The starting design is a nanobody that sits against its target, a DUF6673 domain-containing protein from Lachnospiraceae, mainly through CDR2 and CDR3.

Starting nanobody: QVQLVESGGGPVEAGGSLRLSCAASGRTFSIVVMAWFRQAPGKEREFLSVLRWRSGTTSIADSVKGRFTMSRDPAKITVYLQMNGLKPEDTAVYYCAAGSRLTGGESRGEKDYDDWGQGTQVTVSS

Target: MVIHGICLDFALYNADKDTKEKYFRELEKMQHLLKNVPHGNEQEKNKYLCDSIKQMFDSIFGEGAGVEVCGEENDLLLHMDAYEQLVNEQIRQQEQYNGIMERLGSMRKRK

This is the structural model for those sequences.
Amino acid sequence: MVIHGICLDFALYNADKDTKEKYFRELEKMQHLLKNVPHGNEQEKNKYLCDSIKQMFDSIFGEGAGVEVCGEENDLLLHMDAYEQLVNEQIRQQEQYNGIMERLGSMRKRK
Amino acid sequence: QVQLVESGGGPVEAGGSLRLSCAASGRTFSIVVMAWFRQAPGKEREFLSVLRWRSGTTSIADSVKGRFTMSRDPAKITVYLQMNGLKPEDTAVYYCAAGSRLTGGESRGEKDYDDWGQGTQVTVSS
């Protein structure tokens, strides 16, 4: 997949077990973090969210991936857009997997 | 495809320094990461450092942290490995690699890279 011109190797169901667990853990952690933003002024909240999104990318794709994708500045919309693109790709891959498994389950019932 | 040419290897005395260069050509717009690896005789290829091309940020293996640094010249599409405090155990063939994507392996695995140079020999005498 490509986010902000950076090609990323994100294969949720084609990764080894440890990598797959890391993907789910980091995306789930980010989802909880968005529901529990610390109190602060607008600039503090923006910095917190931008830093958290960079850390998520770093955990999934390696150190420095967050800066490579999102840049060094606290551009909130740019960071949220990058996060949304990754979540949408996770959902797309999960739907593809679930659809295949459902069809294979139907084939077994015919036998 | 990206063609990679390493240079700057050779003999050096222990405690000495060398600077390796790796010039990229071909489809260089596809470069997302560039890295240095080394392979000592009878050993597997060892990750040393990676540079992320858009930002210029680098990561370095713990085994050489504080002695080796990676840098670039974007105008020449070239990366460098500055090696200081060289030891006999640093004797190896040093390889440059280029990759077109960020991976879940933190860009430390051989399989994270699409293109490889021929290598340059570094020999550290005691």
């Amino acid at each position: 997949m490509v986010i902000h011109g950076i090609c990323l190797d994100f294969a949720l169901y084609n990764a080894d077990k440890d990598t797959k667990e890391k993907y789910f853990r980091e995306l789930e952690k980010m989802q909880h973090l968005l529901k529990n933003v610390p109190h602060g002024n607008e600039q503090e909240k923006n910095k917190y969210l931008c830093d958290s999104i960079k850390q998520m990318f770093d955990s999934i794709f390696g150190e420095g991936a967050g800066v490579e994708v999102c840049g060094e500045e606290n551009d909130l919309l740019l960071h949220m857009d990058a996060y949304e693109q990754l979540v949408n790709e996770q959902i797309r891959q999960q739907e593809q997997y679930n659809g295949i498994m459902e069809r294979l389950g139907s084939m077994r019932k015919r036998k | 495809q990206v063609q990679l040419v390493e240079s700057g290897g050779g003999p050096v005395e222990a405690g000495g320094s060398l600077r390796l260069s790796c010039a990229a050509s071909g489809r260089t717009f596809s470069i997302v990461v560039m890295a240095w690896f080394r392979q000592a005789p009878g050993k597997e290829r060892e990750f040393l450092s990676v540079l992320r091309w858009r930002s210029g940020t680098t990561s370095i293996a713990d085994s050489v942290k504080g002695r080796f640094t990676m840098s670039r010249d974007p105008a020449k599409i070239t990366v460098y490995l500055q090696m200081n405090g060289l030891k006999p155990e640093d004797t190896a063939v040093y390889y440059c690699a280029a990759g077109s994507r960020l991976t879940g392996g933190e860009s430390r695995g051989e399989k994270d890279y699409d293109d490889w140079g021929q290598g340059t020999q570094v020999t550290v005498s005691s």

Numbering runs sequentially along each chain, with no antibody scheme. In CDR3, binder L102 pairs its backbone with target C7 and D9, at the end of a short strand, while binder R101 forms a salt bridge with D9. In CDR2, binder R52 and S59 hydrogen bond to target E63 in a loop, and binder R54 and S55 to the helical E68. All structures and outcomes here come from computation, not experiment.

The first trial changes E to T at position 106, and the predicted interaction with the target suffers badly. In the parent sequence, the best design so far, this CDR3 glutamate rests against target G62. The variant cannot be placed reliably, perhaps because threonine lacks glutamate's reach and charge.

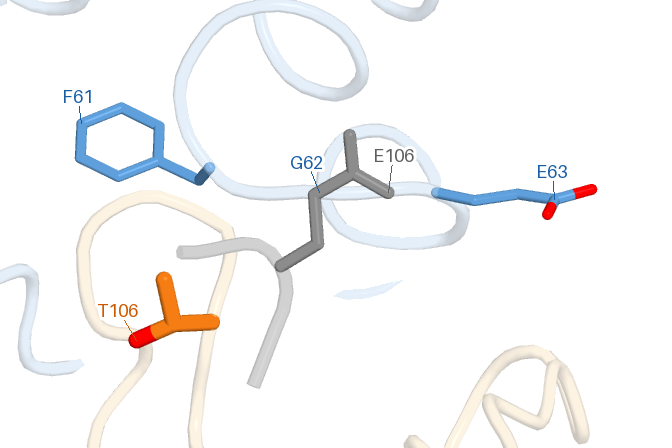
E to T at position 106 near target F61, G62 and E63, with the old side chain gray, the new one orange and target residues blue. These views use one predicted model apiece and draw its polar contacts as dashes; a bond that most other predictions lack is treated as absent in the text.

With R to E at position 52, the binder is expected to fall far short of the parent sequence. The arginine hydrogen bonds to the backbone of target E63 and lies against E63 and G64. Glutamate cannot donate that bond and brings negative charge to an acidic loop, which may explain why no convincing complex emerges.

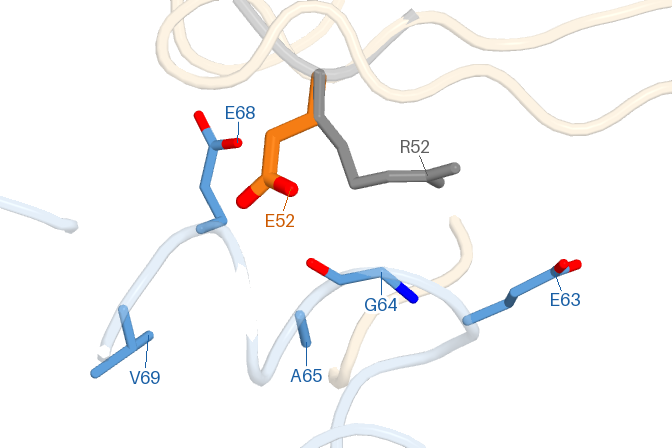
R to E at position 52, overlaid on the earlier pose, with target E63, G64, A65 and E68.

Think of S to M at position 100 as essentially neutral for predicted binding. Serine and methionine both merely graze target C7, so the added hydrophobic bulk apparently finds nothing to fill. Serine stays.

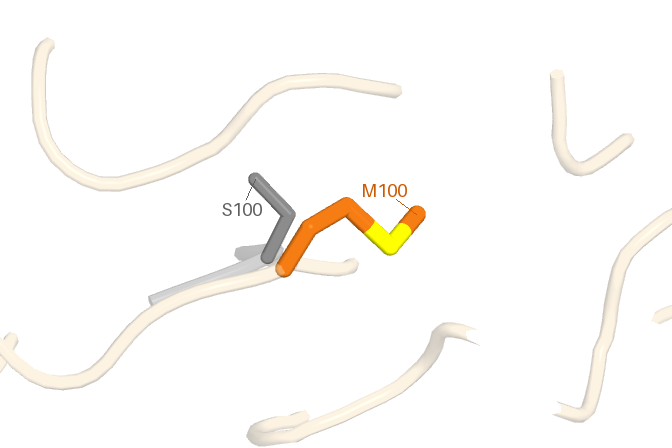
S to M at position 100, with no target residue close enough to draw.

Changing R to F at position 101 strongly destabilizes the modelled complex. The arginine lies along target C7 and D9 and pairs with the D9 carboxylate. An aromatic ring cannot replace that salt bridge, a likely reason the binding mode becomes uncertain.

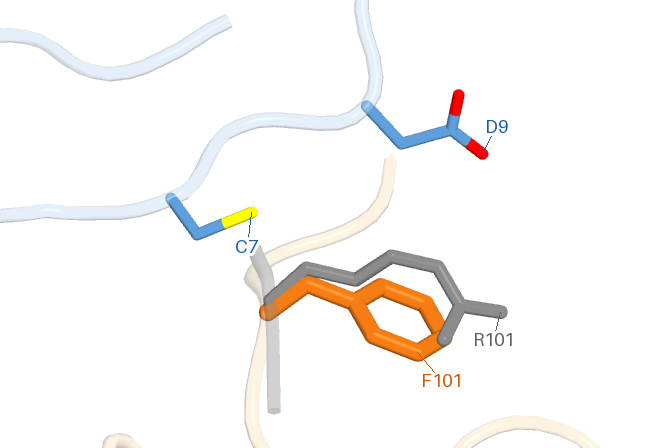
R to F at position 101 beside target C7 and D9.

The predicted interaction suffers heavily with E to V at position 106. Glutamate's contact with target G62 gives way to an unresolved pose. Valine and threonine are both short, uncharged and beta-branched, so the problem may lie in those shared features.

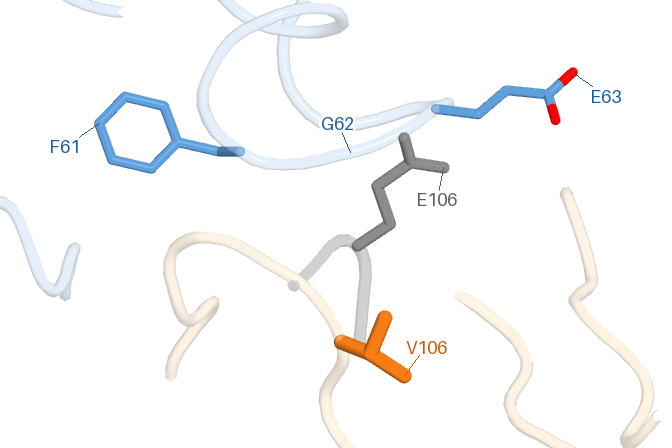
E to V at position 106 beside target F61, G62 and E63.

As long as it carries W to Y at position 53, the binder is predicted to do much worse than the parent sequence. The tryptophan only brushes target E68, so contacts do not explain why the variant has no dependable placement. The larger ring may support CDR2 itself.

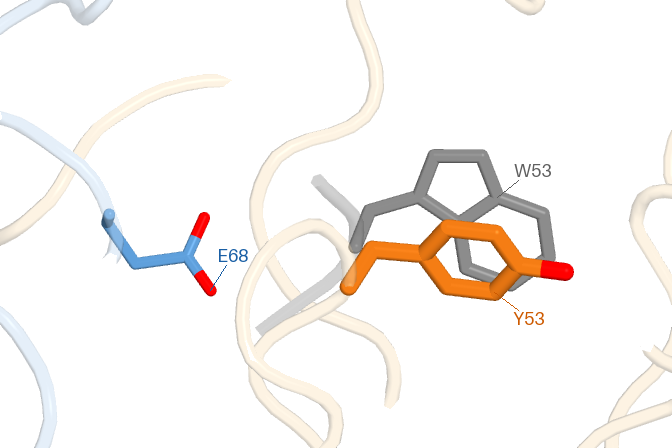
W to Y at position 53 near target E68.

T to G at position 103 is a major downgrade to predicted binding. The threonine leans on target D9, and the glycine variant finds no clear pose. Removing the side chain might alter the shape of CDR3 right beside the backbone pairing of binder L102.

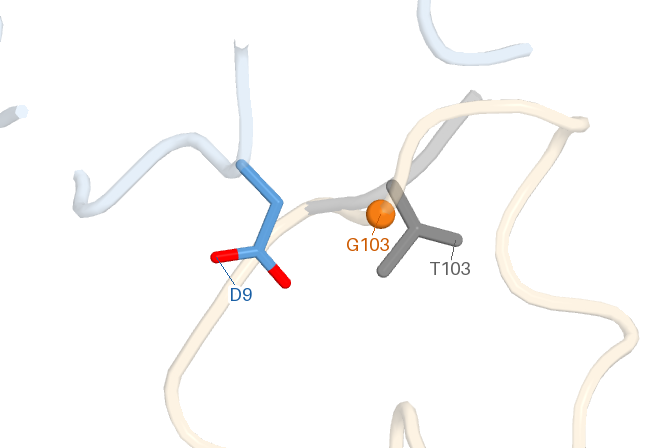
T to G at position 103 next to target D9.

The trial of G to K at position 104 leaves the modelled complex far less stable. The glycine sits at the fringe of target K22, Y23, I60 and F61, and the variant's position is uncertain. Lysine's charge plausibly suits neither those hydrophobic side chains nor the nearby K22.

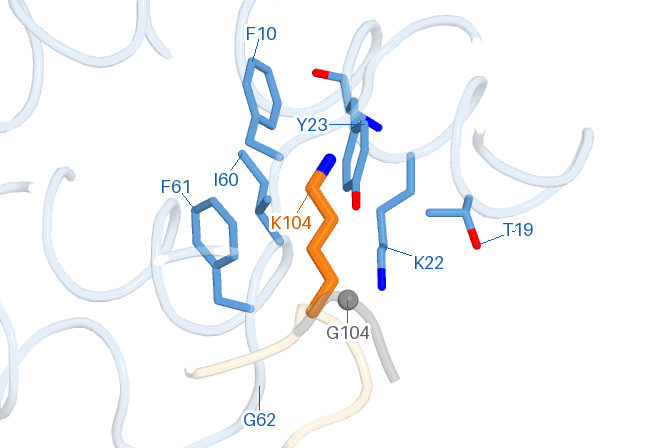
G to K at position 104, overlaid on the earlier pose, with target F10, T19, K22, Y23, I60 and F61.

With T to F at position 103, the computed interaction deteriorates sharply. No trustworthy arrangement replaces threonine's contact with target D9. Neither removing nor enlarging this side chain is tolerated, suggesting a need for threonine's particular size or polarity.

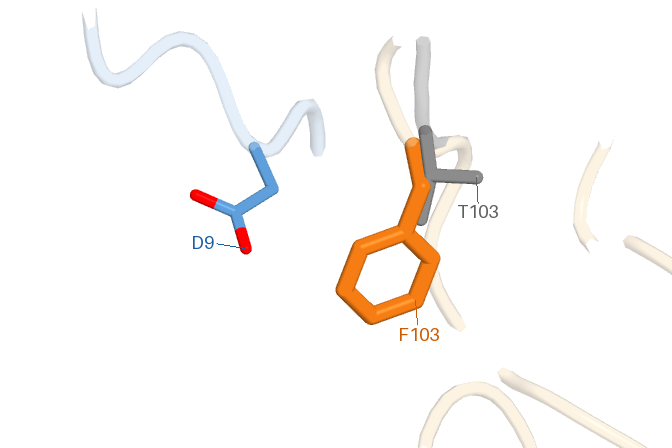
T to F at position 103 next to target D9.

A binder with L to K at position 102 is expected to trail the parent sequence by a wide margin. The leucine nestles among target I6, L8, A65 and E68 while its backbone bonds to C7 and D9. Burying a charge in this largely hydrophobic spot is probably costly, even with E68 nearby, and the variant does not settle into a credible complex.

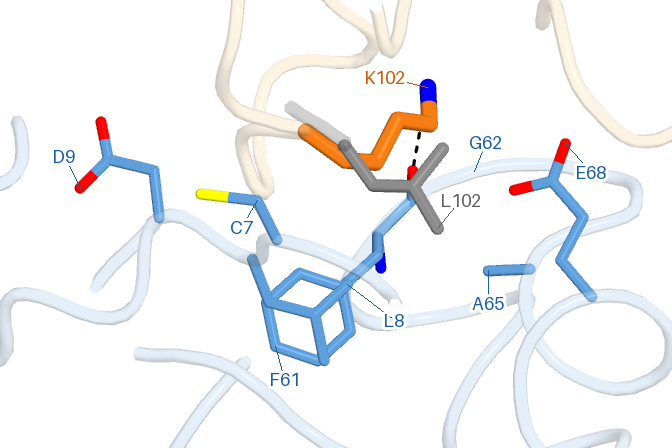
L to K at position 102 among target C7, L8, D9, F61, A65 and E68.

Think of R to E at position 54 as a severe downgrade to predicted binding. The arginine hydrogen bonds to the backbones of target H4 and E68 and lies across I6. Glutamate cannot donate those side-chain bonds and may be repelled by E68, consistent with the lack of a well-defined pose.

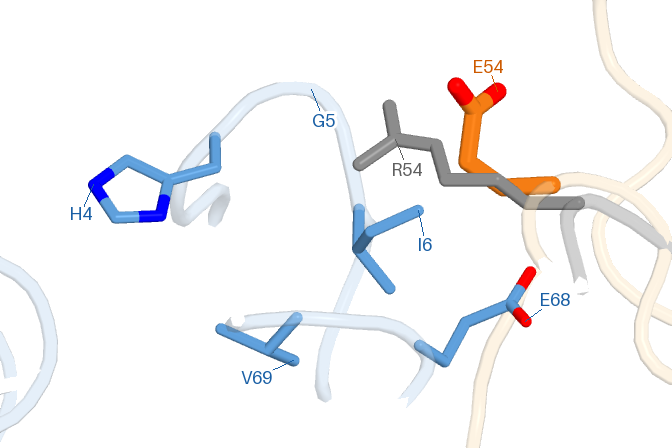
R to E at position 54 with target H4, G5, I6, E68 and V69.

Substituting V to K at position 32 greatly destabilizes the predicted complex. This CDR1 valine makes only glancing contact with target I6 and E68, too little to explain why the variant cannot be positioned with confidence. Lysine may disturb packing between the binder's own loops.

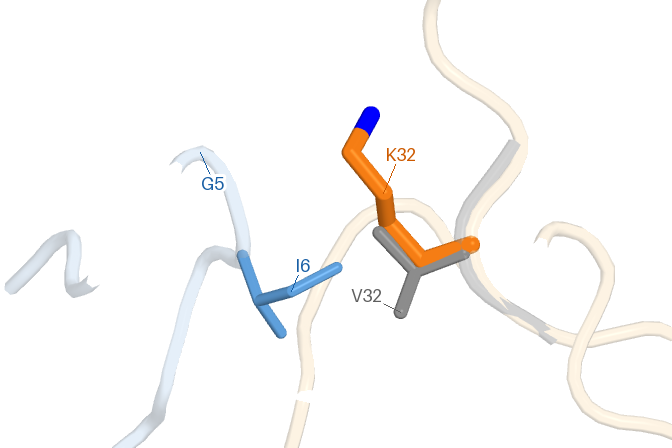
V to K at position 32, overlaid on the earlier pose, near target G5 and I6.

The modelled interaction suffers greatly from G to N at position 104. Where glycine skims the surface around target I60 and F61, asparagine yields no reliable fit. As with lysine, a polar group seems poorly matched to these neighbours.

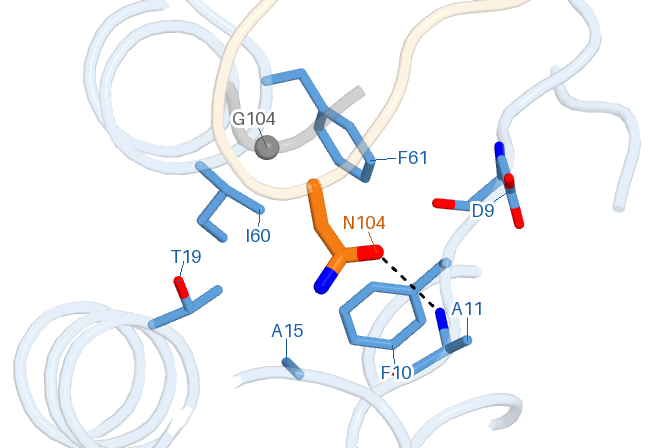
G to N at position 104 with target F10, A11, T19, I60 and F61.

With T to R at position 57, the binder is predicted to outbind the parent sequence by a wide margin. The CDR2 threonine hardly reaches target G64, whereas arginine lies against V67 and forms a salt bridge with E72. Its long aliphatic stem and charged tip seem well matched to that pair. CDR3 gains too: binder L102 and E106 now contact target F61, and E106 pairs with target K22. This variant becomes the parent sequence.

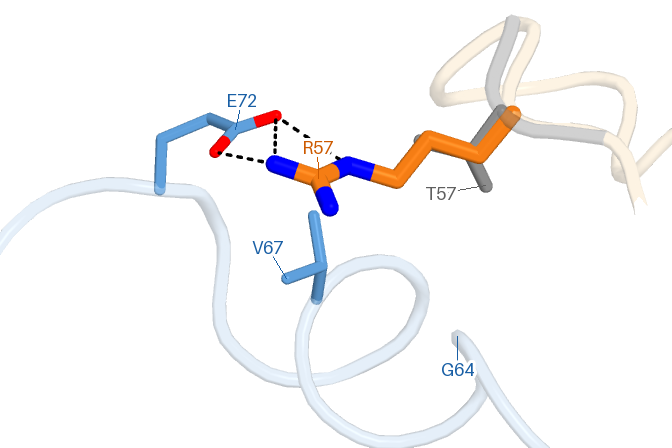
T to R at position 57 with target G64, V67 and E72.

T to V at position 103 is a large downgrade to predicted binding. Valine still rests on target D9, but the binder's G104 backbone and E106 side chain both lose their bonds to target K22, and E106 leaves F61. Since valine is nearly threonine's shape, the hydroxyl may help organize the loop. Glycine and phenylalanine lack it too.

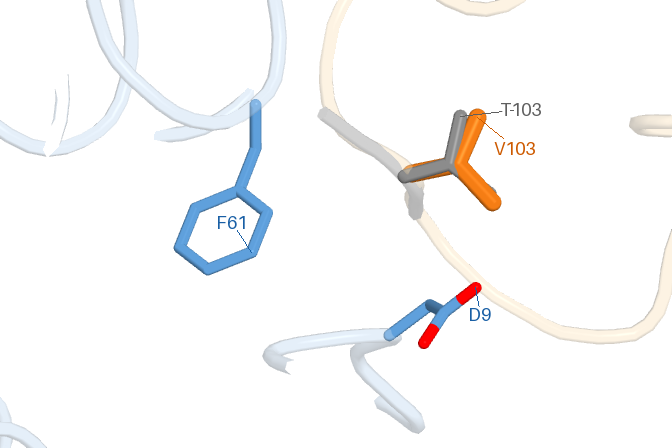
T to V at position 103 near target D9 and F61.

Changing G to A at position 104 substantially destabilizes the computed complex. Glycine's backbone hydrogen bond to target K22 disappears, and alanine only skims T19, K22, Y23, I60 and F61. Binder W53 gains a backbone bond to target E68, but binder R52 loses its packing there, and both the R101 salt bridge and T103 contact with target D9 go. A methyl group seems enough to shift the loop without offering much in return.

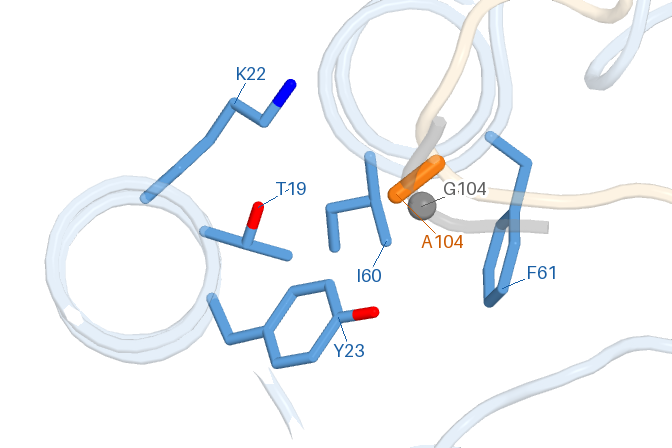
G to A at position 104 with target T19, K22, Y23, I60 and F61.

The predicted interaction benefits from G to M at position 104. In place of glycine's backbone bond to target K22, methionine settles among F10, A11, L12, T19, I60 and F61, and binder G105 gains backbone hydrogen bonds with target I60 and G62. The cost is the packing of binder R54 on target E68 and of T103 on D9, along with the salt bridge from binder E106 to K22. Methionine apparently combines the reach alanine lacks with a nonpolar character that lysine and asparagine lack, though those two were tried before R57 was present. The substitution is kept.

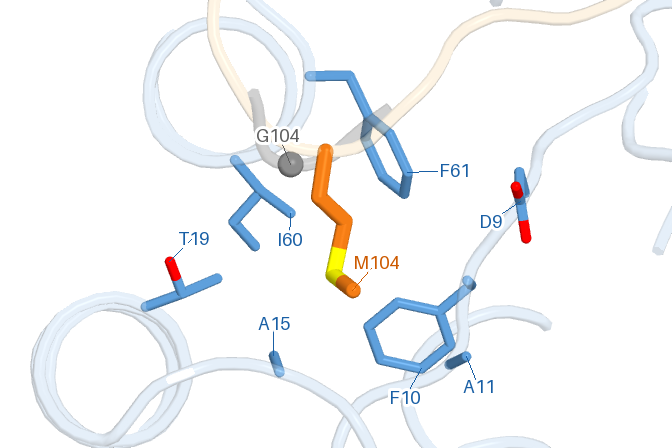
G to M at position 104 among target F10, A11, T19, I60 and F61.

The best design overall thus carries T to R at position 57 and G to M at position 104. It has a confidently modelled interface and is predicted to bind far better than the start.

Final nanobody: QVQLVESGGGPVEAGGSLRLSCAASGRTFSIVVMAWFRQAPGKEREFLSVLRWRSGRTSIADSVKGRFTMSRDPAKITVYLQMNGLKPEDTAVYYCAAGSRLTMGESRGEKDYDDWGQGTQVTVSS

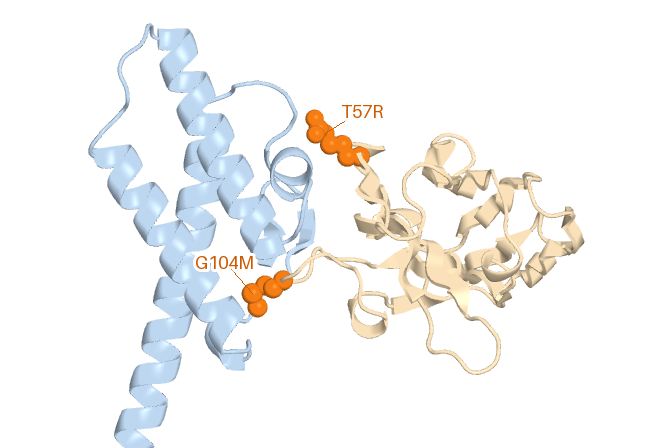
The final complex, with the target pale blue, the binder pale orange and the side chains that differ from the start as orange spheres.

For this target, the predictions favor hydrophobic side chains in CDR3 flanked by arginines. Leucine at binder position 102 fits against target I6, L8, F61 and A65, and a long, flexible, nonpolar residue at 104 fills the patch around F10, L12 and I60. Backbone bonds from binder L102 and G105 accompany that packing. Arginine suits 101 and 57, where it pairs with target D9 and E72, and also 52 and 54, where it bonds to the target backbone near E63 and E68. Binder S55 and S59 add hydrogen bonds to those glutamates.

The predictions argue against acidic residues at binder positions 52 and 54, lysine at 102, tiny or polar replacements for glycine at 104, and short branched residues at 106. They also favor keeping the binder's V32, W53 and T103, which make little direct contact but may hold the loops in shape.